# Side-chain changes in a nanobody against a Mycobacterium branderi protein

The target is the transposase IS200-like domain-containing protein from Mycobacterium branderi.

Target sequence: MWSLGLHLVWSLKYRRAILGGRVAARCGELLVGIADEHGWQIVAKDVMPDHVDLLVRVGPADAPASVVRAFKGHTARVLRHEFP

Starting nanobody (VHH), numbered sequentially along the chain: DVQLVESGGGLVQAGGSLRVSCAASGRTDDIILMGWFRQAPGKEREFVAAILLRDDTTYYADSVKGRFTISRDSAKNTVYLQMNSLKPEDTAVYYCAASEANIYDPPLLPVLEYYWGQGTQVTVSS

Computed backbone of the complex, before any changes:
């Protein structure tokens, strides 16, 4: 089976510095869920209080822009709701 | 939200040099990558150079490597593109771009979502 490896990084933001670790932990859970939902394989993730570094394998029909939007967009929406 | 303002474009003779700059303002906290694209008449917008704000890692299109240098000042809200040994084919509108994400594979950088400046014209005469 053929796959494409994408190495993505984006920033995490939160309103209070003391929430950074909780935000990072929850983000890690969300990333796994998104990958499972789309059938993508997380090869490595490093979720820090200030950024996400993600290496993921996706299918040949998965557009890189859509993959970035799926991970970054969904995590941002959920985290904004849970950590207002 | 994020405003990008380019300056420094103009007319220059082939073989000459020009420096363009881009100042970012507004909600810049989430920006991690800044750079430049260009668009010549009748062509698609193409990647030129980018710099990762965390560690100053730089990326260049093959067509400009060795001639152009991207940099930023210590304030970290302004980026520069030093363009040396300019050729007529470098003639284009140069757009500042900023992204909240990075993809480490340079050919995939154009697929990111960017905030865009209004562009500055660079014209290289024979």

All structures and binding effects described here are computed, and none has been measured.

## The binder's CDR loops

The first mutant combines D29N in CDR1 with L108S in CDR3, and the pair is predicted to hurt binding. One change removes a negative charge and the other a hydrophobic side chain. Neither the starting design nor the mutant can be placed reliably on the target, so contacts offer no explanation. The starting design remains the incumbent, the best design so far and the one on which each mutant is built.

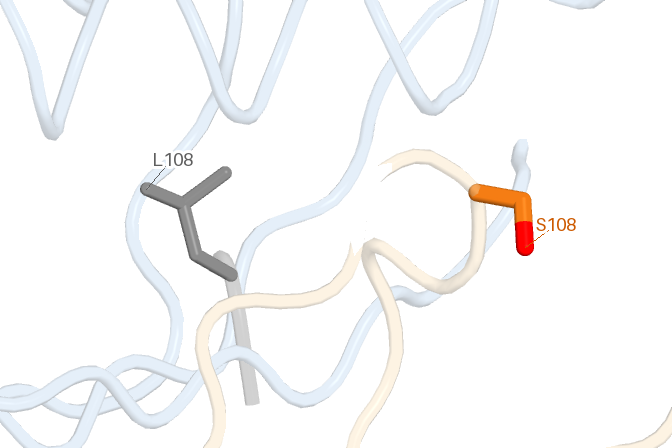
L108S, with the old binder laid onto the new pose, the old side chain gray and the new one orange; target residues, blue in close-ups, are too distant to appear here. In every panel, a dashed line is a polar contact in that particular model; a bond that most other predictions lack is treated as absent in the text.

The effect of I32L, in CDR1, is to reduce predicted binding. Leucine keeps the size and hydrophobicity of isoleucine but branches farther from the backbone. The binding geometry is again uncertain, leaving the loss unexplained.

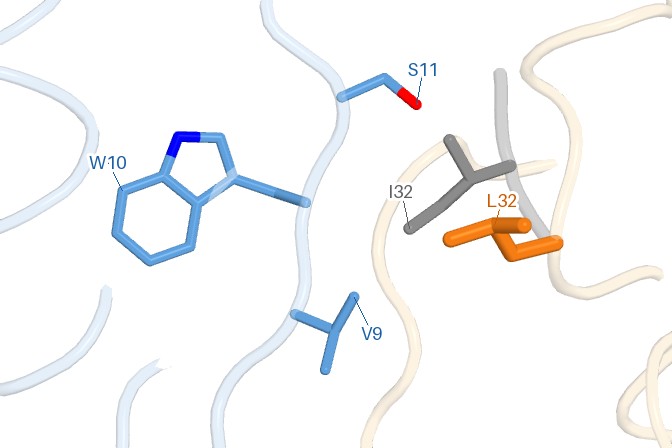
I32L beside target Val9, Trp10 and Ser11.

When introduced together, R54I in CDR2 and E113D in CDR3 improve predicted binding. The binder now adopts a well-defined position, with its Ile54 resting against target His51 and its Asp113 forming a salt bridge with target Arg69. A nonpolar side chain plausibly suits the histidine ring, and a carboxylate complements arginine, but this mutant cannot separate the two contributions. Both changes are carried forward.

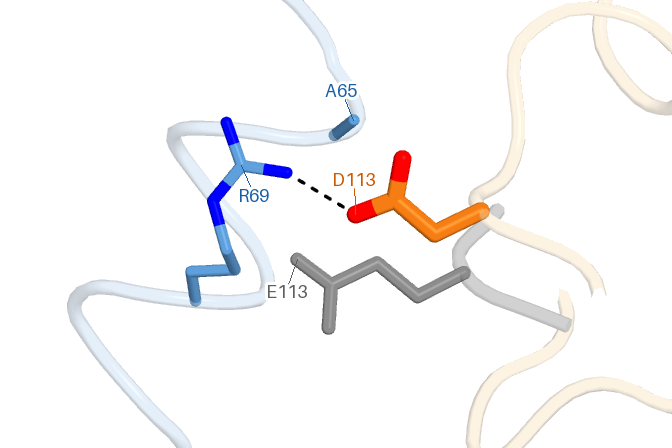
E113D with target Ala65 and Arg69.

## CDR3 along the target strand

The CDR3 changes E100Q and Y104L are together predicted to hurt binding severely. In the incumbent, binder Glu100 lies against target Lys72 and pairs with its charge. Binder Tyr104 makes a backbone hydrogen bond with target His7 and covers both that residue and target Val9. The mutant gives up a charge and an aromatic ring at once and has no dependable placement; either loss could be responsible.

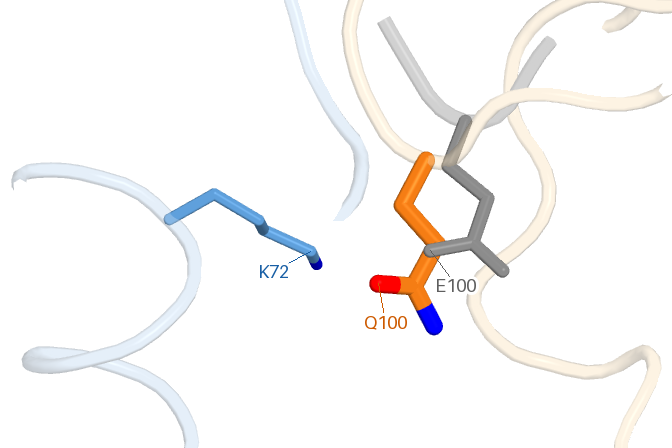
E100Q next to target Lys72.

What N102Q does is lower predicted binding. Binder Asn102 contacts target Val9, and their backbones share a hydrogen bond. Glutamine keeps the amide and adds one methylene group, yet the modelled complex becomes uncertain. This suggests that side-chain fit matters even where the hydrogen bond belongs to the backbone.

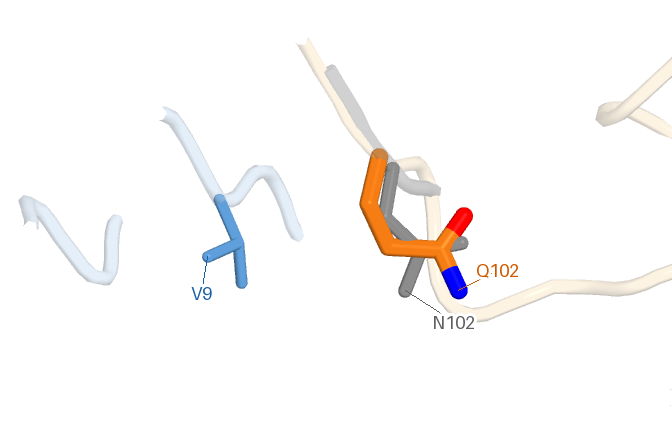
N102Q alongside target Val9.

Introduced into the incumbent, Y104R improves predicted binding. Binder Arg104 retains the backbone bond to target His7 and the packing against target His7 and Val9, while adding a salt bridge to target Asp53. Its long aliphatic stem apparently stands in for the ring while its charged tip reaches the acid. This seems to outweigh the packing lost between binder Glu100 and target Lys72 and between binder Asn102 and target Val9. The mutant becomes the incumbent.

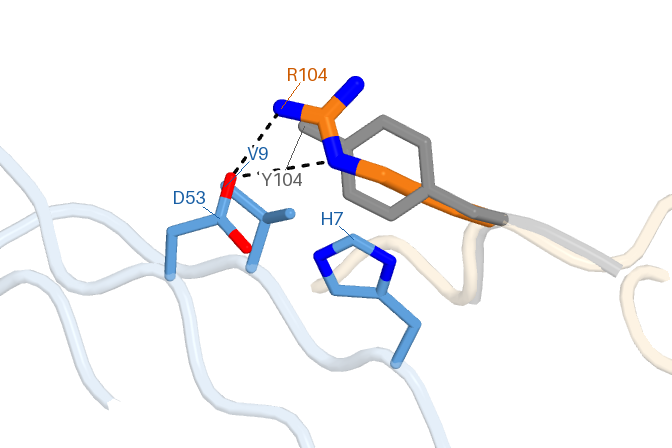
Y104R with target His7, Val9 and Asp53.

The R104N change is predicted to hurt binding. Binder Asn104 keeps its contacts with target His7 and adds a hydrogen bond there, but no longer reaches target Val9 or Asp53. Elsewhere, binder Asp30 loses its packing and salt bridge with target Lys13, and binder Val111 leaves target Pro64. The new hydrogen bond appears too little to offset these losses.

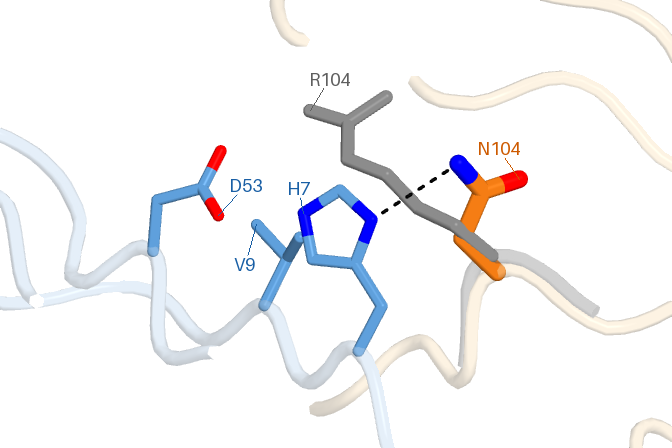
R104N near target His7, Val9 and Asp53.

## The target helix at Pro64

The effect of V111L, in CDR3, is to boost predicted binding. Both side chains sit against target Pro64, but leucine is larger and may cover the nonpolar ring better. Binder Ala101 also gains contact with target Val68, while binder Asp30 loses its packing against target Lys13, so a small shift of the interface may contribute. Leu111 is carried forward.

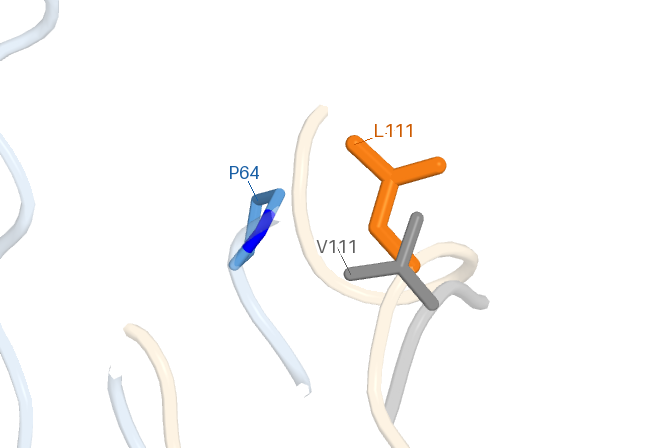
V111L beside target Pro64.

When placed in this binder, L111D greatly impairs predicted binding. Where leucine lies against target Pro64, aspartate only grazes target Pro64 and Ala65. A short, charged side chain is probably a poor partner for this nonpolar patch. Binder Ile103 picks up contacts with target Pro64 and Val68, and binder Leu108 with target Pro64, without making up the loss.

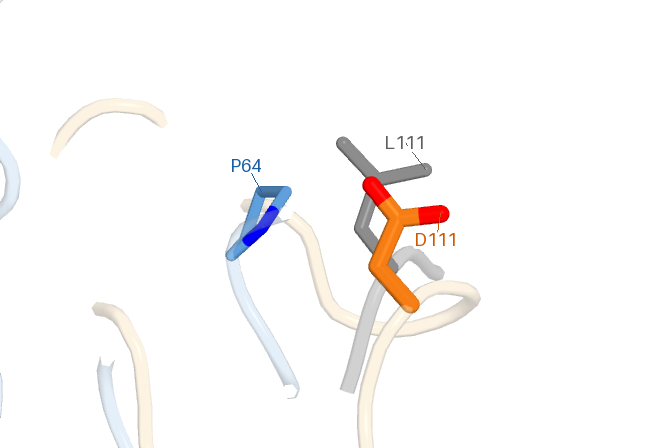
L111D beside target Pro64.

## The target strands and their surroundings

The I32F change is predicted to hurt binding sharply. In the incumbent, binder Ile32 nestles against target Val9 and Trp10, whereas the mutant has no reliable position on the target. Leucine also fares worse in the starting design, so the site may need the shape of isoleucine as well as its hydrophobicity.

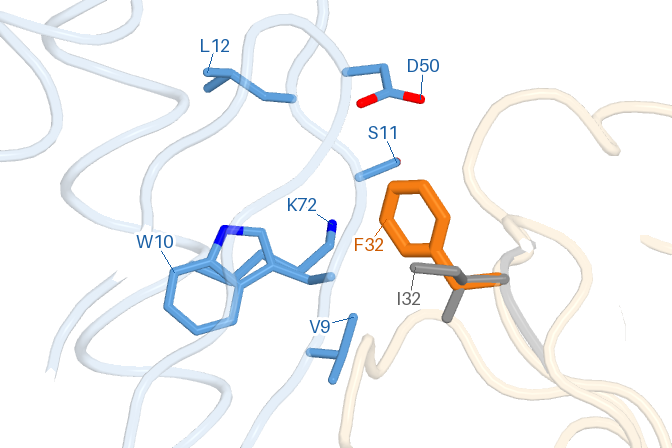
I32F, laid onto the incumbent's pose, among target Val9, Trp10, Ser11, Leu12, Asp50 and Lys72.

What N102Y and I103L do together is reduce predicted binding by a wide margin. Binder Tyr102 keeps the backbone bond to target Val9 and adds packing there, while binder Leu103 meets target Leu8 as isoleucine does. Binder Glu100 even regains its packing against target Lys72. These contacts do not account for the loss, and neither change can be singled out.

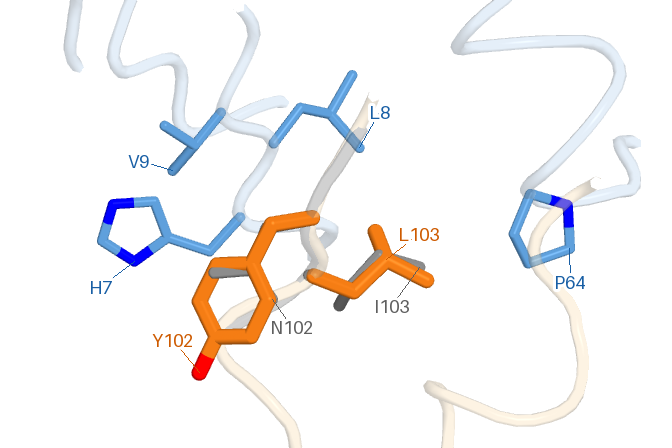
N102Y and I103L with target His7, Leu8, Val9 and Pro64.

Introduced as a pair, L52V in CDR2 and R104Y strongly impair predicted binding. Binder residue 52 has no persistent target contact as either leucine or valine. Binder Tyr104 preserves the contacts with target His7 and Val9 but forfeits the salt bridge to target Asp53, a plausible part of the cost. A new hydrogen bond from binder Asp30 to target Ser11 and packing of binder Glu100 against target Lys72 do not compensate.

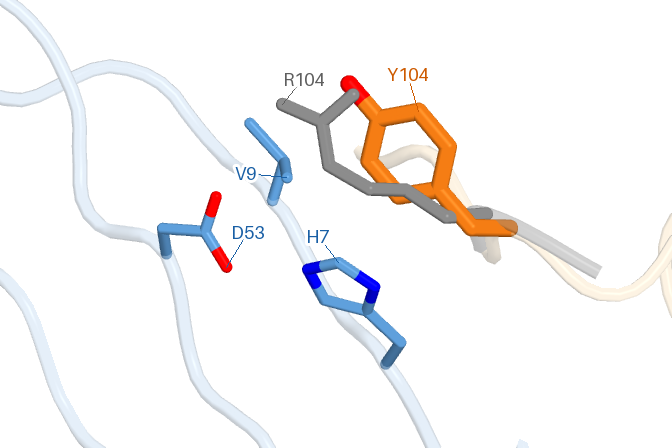
R104Y with target His7, Val9 and Asp53.

The L108V change, in CDR3, is predicted to hurt binding severely. Binder Leu108 only brushes target Leu6, whereas the shorter valine settles against target Pro64, so the contacts alone do not explain the result. One possibility is that branching close to the backbone disfavors the loop conformation needed for binding.

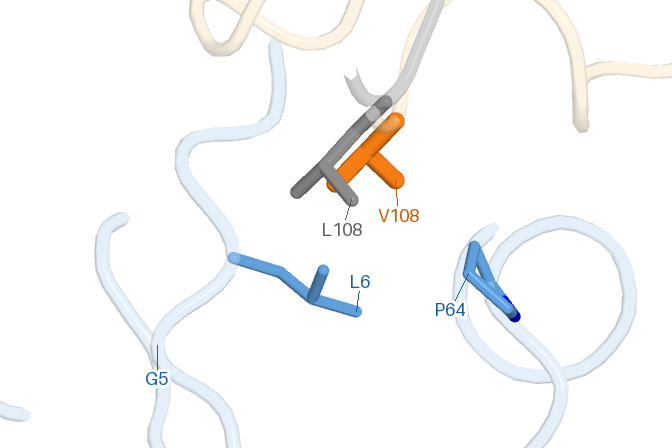
L108V near target Gly5, Leu6 and Pro64.

The effect of N102V is a large drop in predicted binding. Binder Val102 keeps the backbone bond to target Val9 and adds packing against it. Binder Asp29 and Ile103 gain contact with target Lys13 and Pro64, respectively, but binder Ala101 leaves target Val68 and binder Leu111 leaves target Pro64. Since the glutamine and tyrosine mutants also lose ground, asparagine may help set the shape of CDR3.

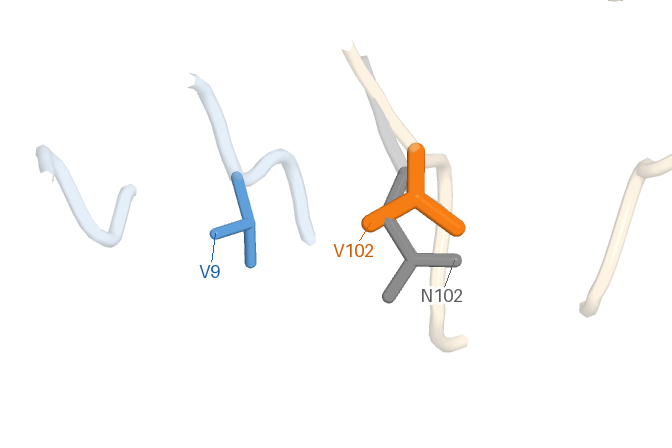
N102V alongside target Val9.

## Around target His51, Asp53 and Lys72

When introduced into the incumbent, I54R greatly impairs predicted binding. The change restores the starting residue, which merely skims target Asp50 and His51 where isoleucine fits against the histidine. Binder Ala101 loses contact with target Val68, although binder Asp30 gains packing against target Lys13. This single change shows that Ile54 matters to the prediction in its own right, probably through compact nonpolar contact.

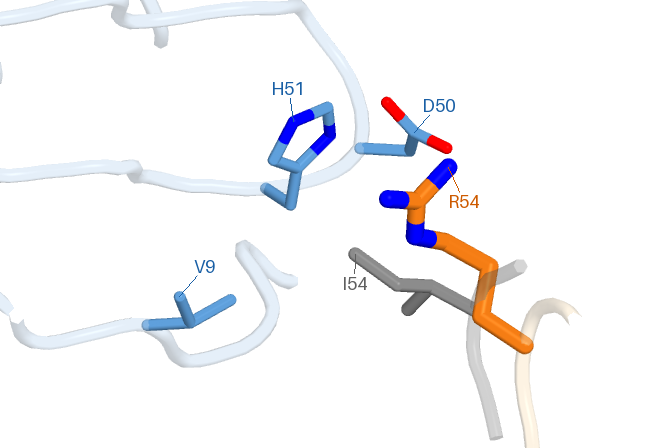
I54R with target Val9, Asp50 and His51.

The R104H change is predicted to hurt binding. Histidine maintains the backbone bond to target His7 and the packing against target His7 and Val9, and only the salt bridge to target Asp53 disappears. Being shorter and mostly uncharged at neutral pH, it is probably unable to replace arginine in that pairing.

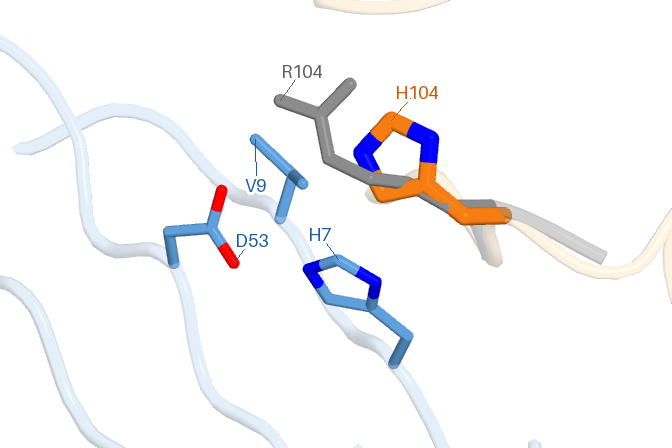
R104H near target His7, Val9 and Asp53.

What E100M does is cut predicted binding sharply. Methionine is similar in length to glutamate but cannot form its salt bridge with target Lys72, and the binder's placement becomes uncertain. The earlier mutant containing E100Q behaves the same way, which supports a need for negative charge here.

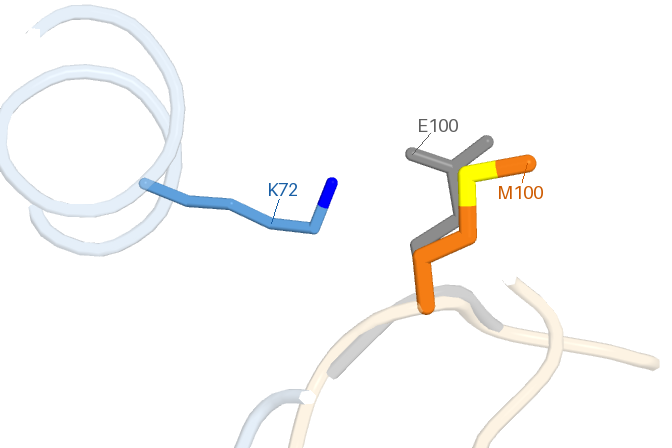
E100M, laid onto the incumbent's pose, next to target Lys72.

Placed in this binder, I54H impairs predicted binding. Binder His54 still lies against target His51, and binder Asp30 gains packing against target Lys13, so no lost contact explains the result. The order of isoleucine, then histidine, then arginine is consistent with a preference for a nonpolar side chain.

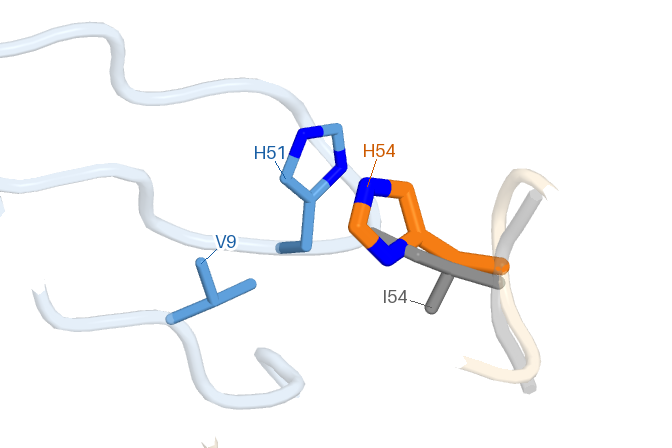
I54H with target Val9 and His51.

The R104Y change on its own is predicted to hurt binding. Like histidine, tyrosine holds the contacts with target His7 and Val9 but lacks the salt bridge to target Asp53. The loss is smaller than when L52V accompanies it, suggesting that binder Leu52 contributes indirectly, perhaps by supporting the neighboring loops.

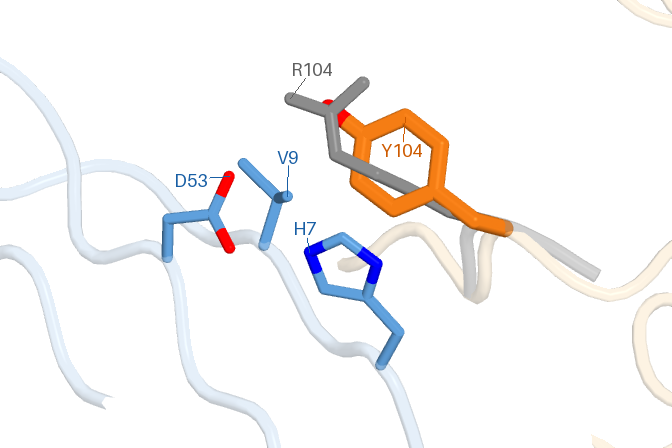
R104Y beside target His7, Val9 and Asp53.

## The whole interface

The best design overall carries R54I, Y104R, V111L and E113D. It is predicted to bind far better than the starting nanobody, and its interface is modelled with confidence.

Final sequence: DVQLVESGGGLVQAGGSLRVSCAASGRTDDIILMGWFRQAPGKEREFVAAILLIDDTTYYADSVKGRFTISRDSAKNTVYLQMNSLKPEDTAVYYCAASEANIRDPPLLPLLDYYWGQGTQVTVSS

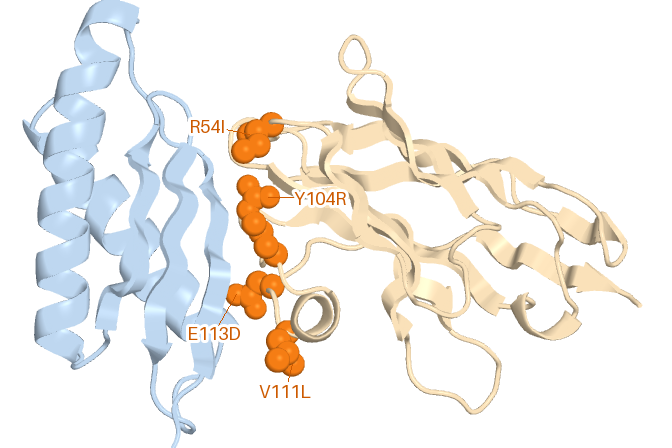
The final complex, with the target pale blue, the binder pale orange and the side chains that differ from the start as orange spheres.

The predictions favor a binder whose CDR3 runs along the target strand from His7 to Val9. Binder Asn102 and Arg104 supply backbone hydrogen bonds, and Ile103 between them meets target Leu8. Position 104 does best with a long, positive side chain that both covers the strand and reaches target Asp53; tyrosine, histidine and asparagine all fall short.

Around this strand, the predictions favor aliphatic side chains of particular shapes: binder Ile32 against target Val9 and Trp10, binder Ile54 against target His51, binder Ala101 against target Val68, and binder Leu111 against target Pro64. Acidic residues complete the interface, with binder Glu100 paired to target Lys72, binder Asp113 to target Arg69, and binder Asp30 to target Lys13 and Lys72. Of these acids, only Glu100 is tested by a single change.

The predictions disfavor neutralizing binder position 100, placing polar or charged residues at 54 or 111, and replacing Ile32 or Asn102. They also caution against shortening binder Leu108, and probably Leu52, despite their scant contact with the target. Added contacts alone are a poor guide, since several mutants gain them while predicted binding falls.